The target is a PepSY domain-containing protein from Micrococcales: MSDLAEARAAKERLAAELGDRVGVIGVGLERVPDGYCVRVNVRDEATGEQVPATVDGVEVRVAVVGTIRIEG

The starting binder is an antibody Fv: VH: EVQLVQSGAEVKKPGSSVKVSCKASGGTFSTHPVSWVRQAPGQGLEWMGGIIPNLGLVNYAQKFQGRVTITADESTSTAYMELSSLRSEDTAVYYCARLEPFFQGADIWGQGTLVTVSS VL: NFMLTQPHSVSESPGKTVTISCTRSSGSKVLYDIYWYQQRPGSAPTTVIYRDDKRPSGVPDRFSGSIDSSSNSASLTISGLKTEDEADYYCQSFDRDTLVVVFGGGTKLTVL

Computed backbone of the complex, before any changes:
């Protein structure tokens, strides 16, 4: 679907569009079978529903994360 | 321009606790994560944990789980790190750092707070 | 957790170019959003590269960062070395699965 350079650019654009929006915890990258996607971590499903499914043709995947837990 | 100003150096006895403050000025506090990082004499940087102030989301490095408490006060733009049950190997310079939202890397560092644990 | 491995020390002459590597121990995840910090003796760290290859305002353009996905590594390159560049340098990554900040072990740069 998307190469690393395309996904990296989409990550930066989506992060800028989300700004400091409440409930968004992180914006990153993830390897997928056909390339790379943007991964957005959100606090709850409601926030996740506001995240676009694609940015610049790159797939966006959302994960809902709860209270952050420390693994050493 | 954003600055992080930390509380002054402390000398502590083994078994006691220390609470270091980190006050942000000149910029956004509530939406930027704050990390706490320590550096023992002659050693590298060691992440202890962090907080996203407006979400109240806190995470700790496993090594410090149970001994460290990180908090933030949005009304004073101040983050705190408390380390309990101090030992001599906790002697270090303790830094706070403001992180970029979403990306978890520092854009501003505090000046550091020396904590010395001695009998 | 993964580890970030840096050379313990590097040295080079003024005016030359040095590259400091930062290699992740486990290769299944994408390497991205690497930060580089400079720490002069007795001072707090300062950020010289953010998100792989970007320079904060005030950092000279002779500092550059890069990612090599095939070798699972990041690099800090300093061209036109000056004696004031003598410092410890740390790379840093974030483990998105465990939500942990990971630092490299640090590299002492000597400018001879």
């Amino acid at each position: 679907m998307s190469d690393l350079a395309e996904a990296r650019a989409a990550k930066e654009r989506l992060a800028a569009e989300l700004g400091d929006r409440v409930g968004v915890i992180g914006v990153g990258l993830e390897r997928v079978p056909d390339g790379y996607c943007v991964r957005v971590n959100v606090r709850d499903e409601a926030t996740g529903e506001q995240v676009p499914a694609t940015v610049d043709g790159v797939e966006v995947r959302v994960a809902v994360v709860g209270t952050i837990r420390i693994e050493g | 321009e954003v600055q992080l100003v930390q509380s002054g150096a402390e000398v502590k006895k083994p078994g006691s606790s220390v609470k270091v403050s980190c006050k942000a000025s000149g910029g956004t506090f509530s939406t930027h994560p704050v990390s706490w990082v320590r550096q023992a004499p002659g050693q590298g940087l060691e992440w202890m944990g962090g907080i996203i102030p407006n979400l109240g989301l806190v995470n700790y490095a496993q090594k410090f789980q149970g001994r460290v408490t990180i908090t933030a006060d949005e009304s004073t733009s101040t983050a705190y790190m408390e380390l309990s049950s101090l030992r001599s190997e906790d002697t270090a310079v303790y830094y706070c750092a403001r992180l970029e939202p979403f990306f978890q890397g520092a854009d501003i560092w505090g000046q550091g707070t020396l904590v010395t644990v001695s009998s | 957790n993964f580890m970030l491995t840096q050379p313990h020390s590097v040295s080079e002459s003024p005016g030359k170019t040095v590259t400091i590597s930062c290699t992740r121990s486990s290769g299944s995840k994408v390497l991205y959003d690497i930060y580089w910090y400079q720490q002069r003796p007795g001072s707090a760290p300062t950020t010289v590269i953010y998100r792989d290859d970007k320079r904060p305002s005030g950092v000279p353009d002779r500092f550059s960062g890069s990612i090599d996905s095939s070798s699972n590594s990041a690099s800090l390159t300093i061209s036109g070395l000056k004696t004031e560049d003598e410092a410890d340098y740390y790379c840093q990554s974030f483990d998105r699965d465990t939500l942990v900040v990971v630092f490299g072990g640090g590299t002492k740069l000597t400018v001879l």

The site combines a target helix carrying R8, K11, E12 and A15 with a strand running from I25 to R31. Nearby strands add R39 and N41. Residues are numbered sequentially along each chain, not by an antibody scheme. All structures and outcomes here are computed predictions, untested by experiment.

The first candidate pairs heavy-chain F102Y with light-chain R96G. The phenylalanine, in CDR-H3, lies against target A15, G19, V24, G26 and V27, while the arginine, in CDR-L3, hydrogen-bonds to the V27 backbone. Carrying both mutations, the binder is predicted to bind better than the start, and it becomes the running best. The tyrosine adds hydrogen bonds to the target backbone at G19, R21 and V27, and the glycine grazes R39 and N41. Removing a positive charge near R39 may help, but the two effects cannot be separated.

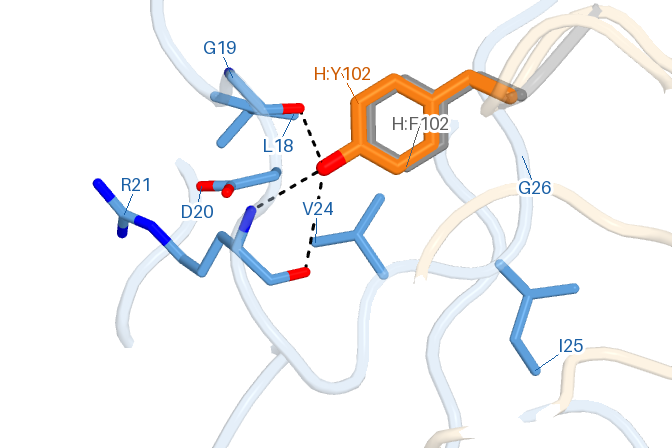
Heavy-chain F102Y beside target G19, R21 and V24, with the old side chain gray, the new one orange and target residues blue. The close-ups each come from a single predicted structure, whose polar contacts are dashed; the text counts only contacts that most of the models share.

Next is light-chain L31E, at a CDR-L1 leucine with no lasting target contact. The predicted verdict is an improved binder, and the mutation is kept. The pose shifts, and the glutamate forms a salt bridge with target R31 and a backbone hydrogen bond with L29. Together these probably fasten the loop to the strand.

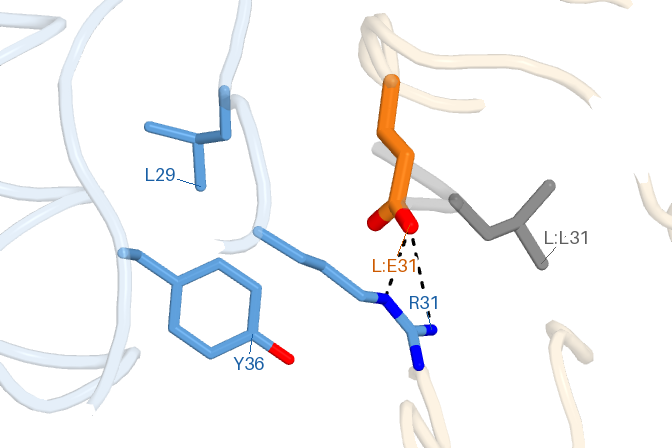
Light-chain L31E near target L29, R31 and Y36, with the old binder overlaid on the new pose.

Heavy-chain T31S trims a CDR-H1 threonine that rests on target D20. Predicted binding stays put, as does the running best. Serine loses the contact, which suggests it contributes little.

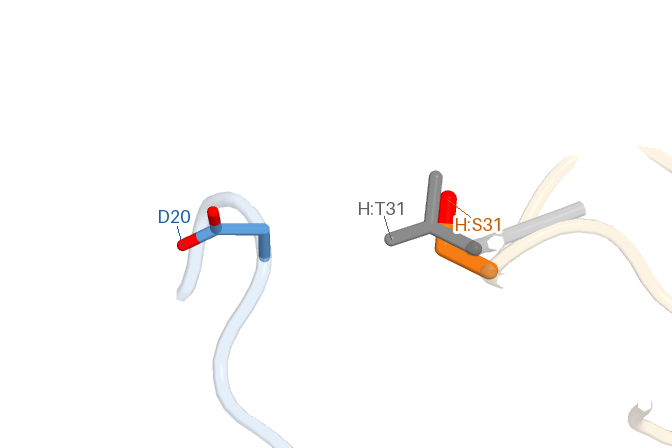
Heavy-chain T31S beside target D20.

Heavy-chain V58N replaces a CDR-H2 valine touching target E71. With it, the binder is expected to bind like the running best, and it is not kept. Asparagine only brushes target I68 and I70, so this position seems peripheral.

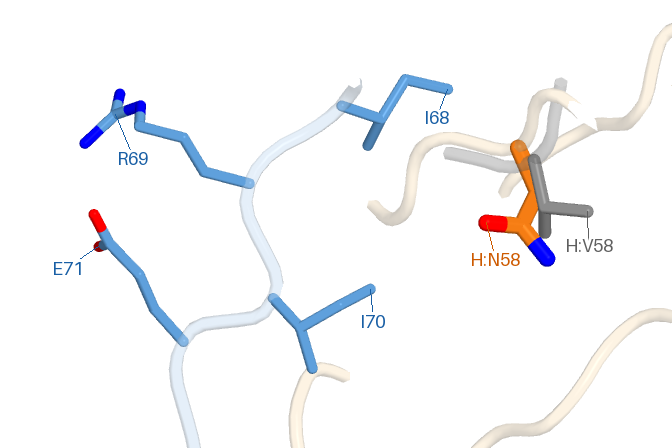
Heavy-chain V58N near target I68, I70 and E71.

Heavy-chain L57F comes with light-chain E31M. The CDR-H2 leucine touches target I25, and the glutamate holds L29 and R31. The computed verdict is an impaired binder, so both are dropped. Phenylalanine still reaches I25, but methionine makes no stable contact and the pose shifts. Losing the glutamate's bonds is the likelier cause, though neither mutation is tried alone.

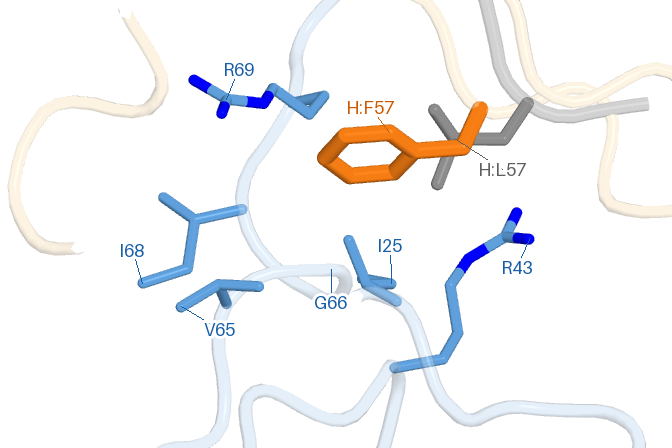
Heavy-chain L57F near target I25, R43 and I68.

Heavy-chain L57G removes that same leucine side chain from beside target I25. Modelled binding holds level, and the running best stands. Glycine merely skims target I68, so the leucine's packing appears dispensable.

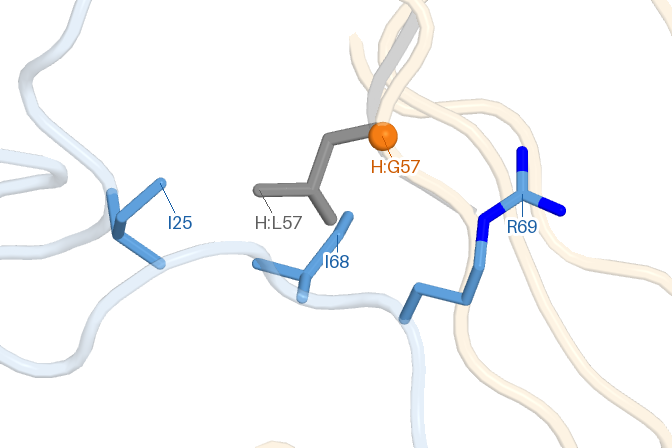
Heavy-chain L57G near target I25, I68 and R69.

Light-chain V30D puts an acid where a CDR-L1 valine meets target G28 and R39. This binder is predicted to match the running best and is set aside. Aspartate gains a salt bridge with R39 and a hydrogen bond to N41, but the cost of stripping water from the charge may cancel them.

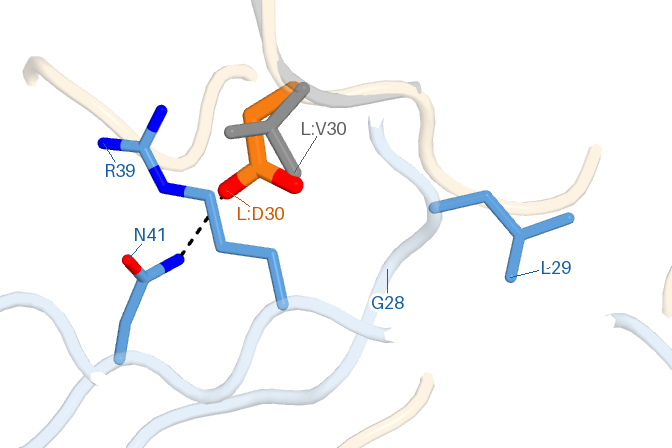
Light-chain V30D with target G28, R39 and N41.

Heavy-chain Y102Q joins light-chain V30T. The tyrosine lies between the target's helix and strand, and the valine against G28 and R39. The prediction is an equivalent binder, and neither mutation is kept. Glutamine still contacts target A15, V24 and V27 and bonds to the G19 and V27 backbones, while threonine stays on R39. An aromatic ring may therefore be optional at heavy-chain 102.

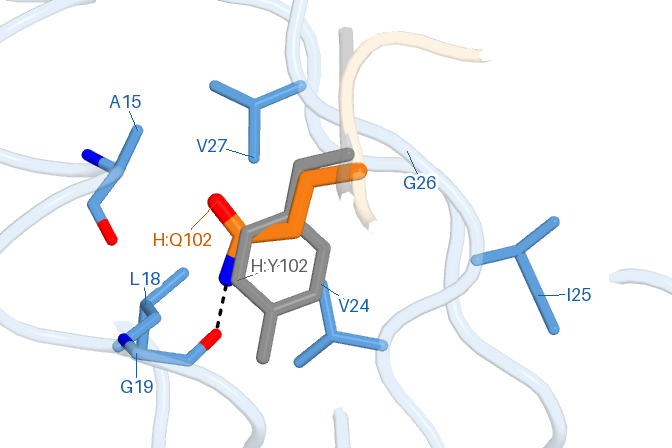
Heavy-chain Y102Q among target A15, G19, V24 and V27.

Heavy-chain V58F enlarges the valine next to target E71. Computed binding is about the same, so valine stays. The ring touches that same glutamate and finds no new partner, which may explain the lack of gain.

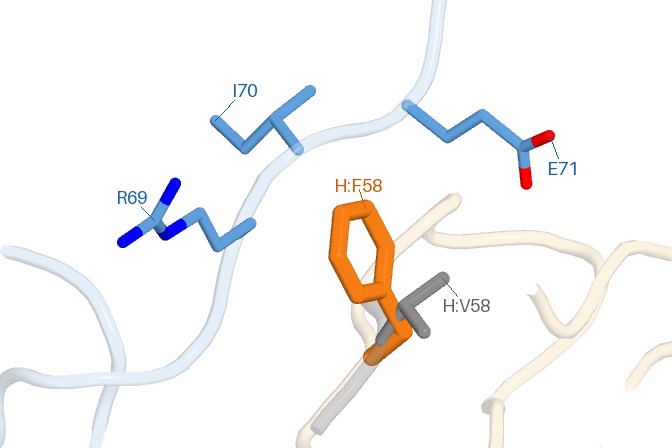
Heavy-chain V58F near target R69, I70 and E71.

Light-chain E31D shortens the acid paired with target R31. Carrying it, the binder is predicted to bind like the running best, which keeps its glutamate. Aspartate preserves the salt bridge and the backbone bond to target L29, suggesting that charge matters more than length.

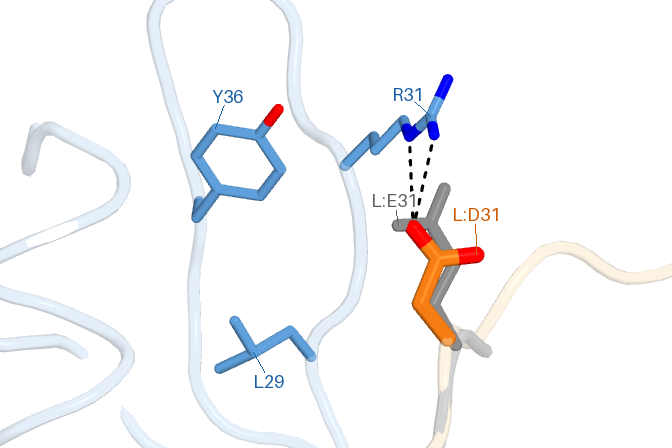
Light-chain E31D with target L29, R31 and Y36.

Light-chain V30I adds a carbon to the valine beside target G28 and R39. The modelled verdict is an equivalent binder, not carried forward. Isoleucine leans on R39, as aspartate and threonine do, so the position seems tolerant of varied chemistry.

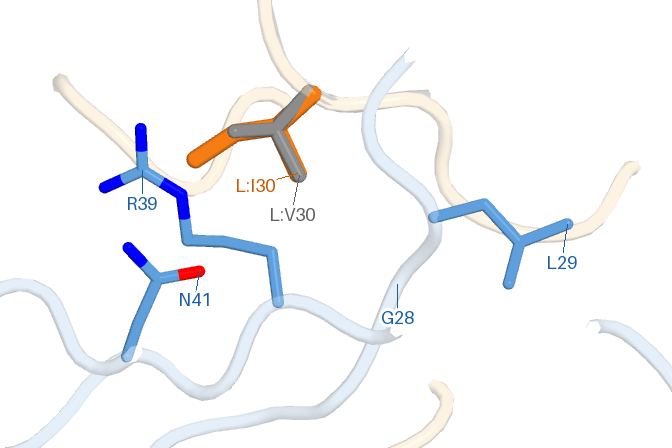
Light-chain V30I near target G28, R39 and N41.

Heavy-chain F103N and light-chain D33N both face the helix. The phenylalanine covers target K11, E12 and A15, and the aspartate forms a salt bridge with K11 while sitting close to E12. Predicted binding goes down, and the pair is discarded. Each asparagine hydrogen-bonds to K11, probably a poor exchange for nonpolar packing and a charge pair, though the blame cannot be divided.

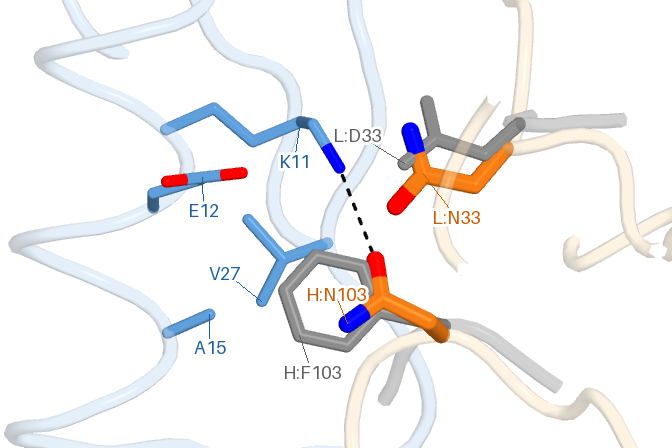
Heavy-chain F103N and light-chain D33N with target K11, E12 and A15.

Heavy-chain Y102F accompanies light-chain F94W. The tyrosine bonds to the target backbone at G19, R21 and V27, while the CDR-L3 phenylalanine has no regular partner. With both, the binder is expected to equal the running best, which remains in place. Heavy-chain F102 keeps the packing and the V27 bond, and tryptophan reaches target G26. Either the hydroxyl matters little or the new contacts offset its loss.

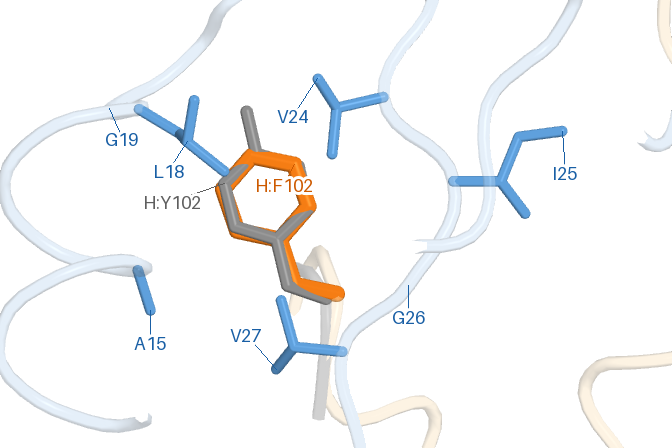
Heavy-chain Y102F among target L18, G19, V24 and V27.

Heavy-chain T31S/Y102F/Q104H is combined with light-chain K29Q. The threonine touches target D20, the tyrosine spans helix and strand, the glutamine bonds to the I25 backbone, and the lysine sits near R39. The predicted verdict is an improved binder, and all four mutations carry forward.

Histidine retains the I25 bond, phenylalanine keeps most of the packing, and serine lets go of D20. Elsewhere, heavy-chain L55 gains a hydrogen bond to target R43, and light-chain D97 gains one to N41. Replacing the lysine plausibly relieves repulsion from R39, but no single mutation can take the credit.

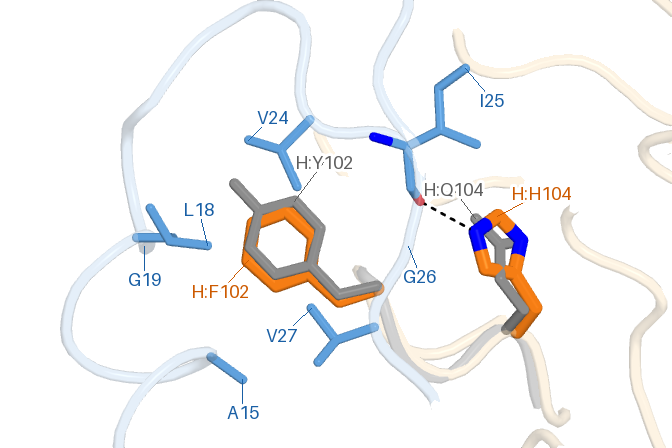
Heavy-chain Y102F/Q104H with target A15, V24, I25 and V27.

Heavy-chain F103T/H104I comes with light-chain E31Q/R51Y. Beforehand, the phenylalanine covers target K11 and A15, the histidine bonds to I25, the glutamate pairs with R31, and the CDR-L2 arginine pairs with E12. Modelled binding falls, and none is kept. Threonine loses contact, isoleucine and tyrosine scarcely reach the target, and glutamine retains only the backbone bond to L29. Any of these losses, which include both salt bridges, could contribute.

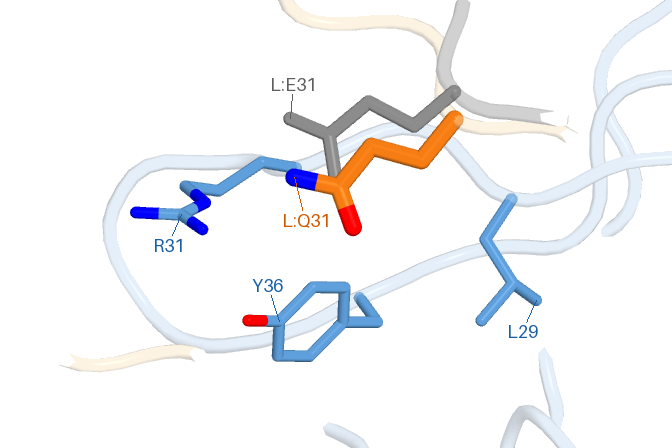
Light-chain E31Q near target L29, R31 and Y36.

Light-chain Y32L/R51Y changes a CDR-L1 tyrosine that lies along target G26, V27 and G28, hydrogen-bonding to that backbone and to N41, as well as the arginine paired with E12. Carrying these, the binder is predicted to bind far worse than the running best, and both are dropped. Leucine finds no firm contact, while the new tyrosine rests on target K11 and E12 without a salt bridge. A flat ring probably suits the glycine-rich strand better than a branched side chain, although the lost charge pair may share the blame.

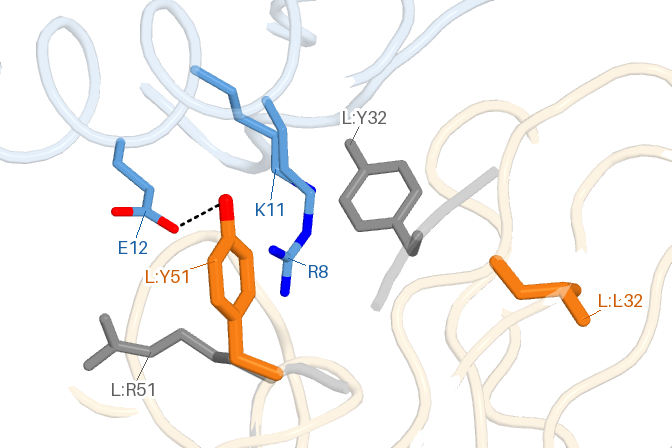
Light-chain Y32L/R51Y with target R8, K11 and E12, with the old binder overlaid on the new pose.

Light-chain G96S/D97N alters two CDR-L3 residues that hydrogen-bond to target N41, with the aspartate also pairing with R39. The computed verdict is an equivalent binder, so the running best stands. Serine bonds to N41 and asparagine disengages. The contacts do not explain why losing this salt bridge costs so little.

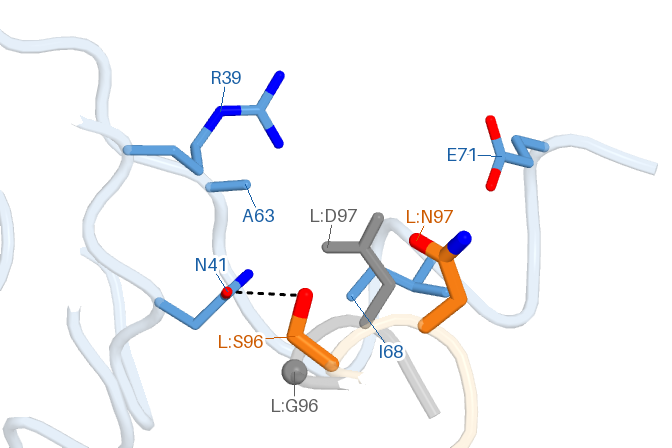
Light-chain G96S/D97N near target R39 and N41.

Light-chain D52E lengthens a CDR-L2 acid that lies against target R8 in a salt bridge. Predicted binding stays put, and aspartate is retained. Glutamate loses the packing but keeps the charge pair, which is apparently enough.

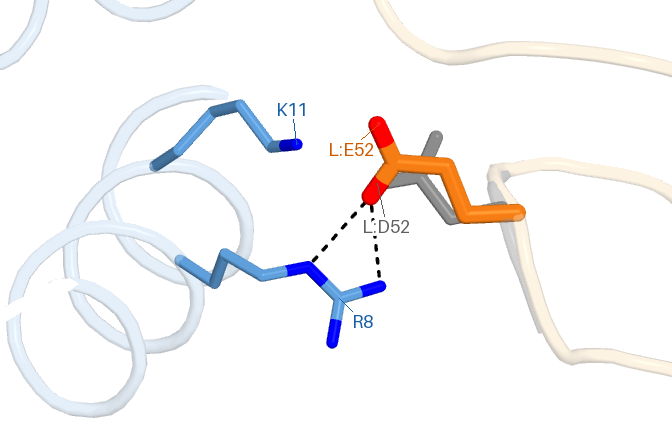
Light-chain D52E beside target R8 and K11.

The best candidate overall carries heavy-chain T31S/Q104H and light-chain K29Q/L31E/R96G, with heavy-chain 102 back at its starting phenylalanine. It is predicted to bind far better than the start, through a confidently modelled interface.

Its sequence is: VH: EVQLVQSGAEVKKPGSSVKVSCKASGGTFSSHPVSWVRQAPGQGLEWMGGIIPNLGLVNYAQKFQGRVTITADESTSTAYMELSSLRSEDTAVYYCARLEPFFHGADIWGQGTLVTVSS VL: NFMLTQPHSVSESPGKTVTISCTRSSGSQVEYDIYWYQQRPGSAPTTVIYRDDKRPSGVPDRFSGSIDSSSNSASLTISGLKTEDEADYYCQSFDGDTLVVVFGGGTKLTVL

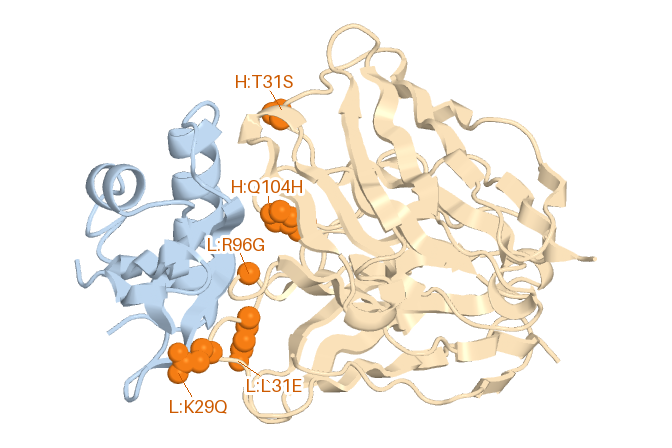
The final complex, with the target pale blue, the binder pale orange and side chains that differ from the start as orange spheres.

The predictions favor a binder that grips strand and helix together. Along the strand, they favor an acid of either length at light-chain 31, facing target R31, and tyrosine at light-chain 32, over the glycines. Heavy-chain 102 should fill the space between helix and strand, which phenylalanine, tyrosine and glutamine all appear able to do. On the helix, the favored arrangement is phenylalanine at heavy-chain 103 plus complementary charges: light-chain D33 for target K11, light-chain R51 for target E12, and an acid at light-chain 52 for target R8. Much of this rests on mutations made in groups.

Heavy-chain 31, 57 and 58 and light-chain 30 accept substitutions with little predicted effect. The things to avoid appear to be positive charges near target R39, neutralizing the partners of target K11, E12 or R31, and swapping the rings at light-chain 32 or heavy-chain 103 for smaller side chains.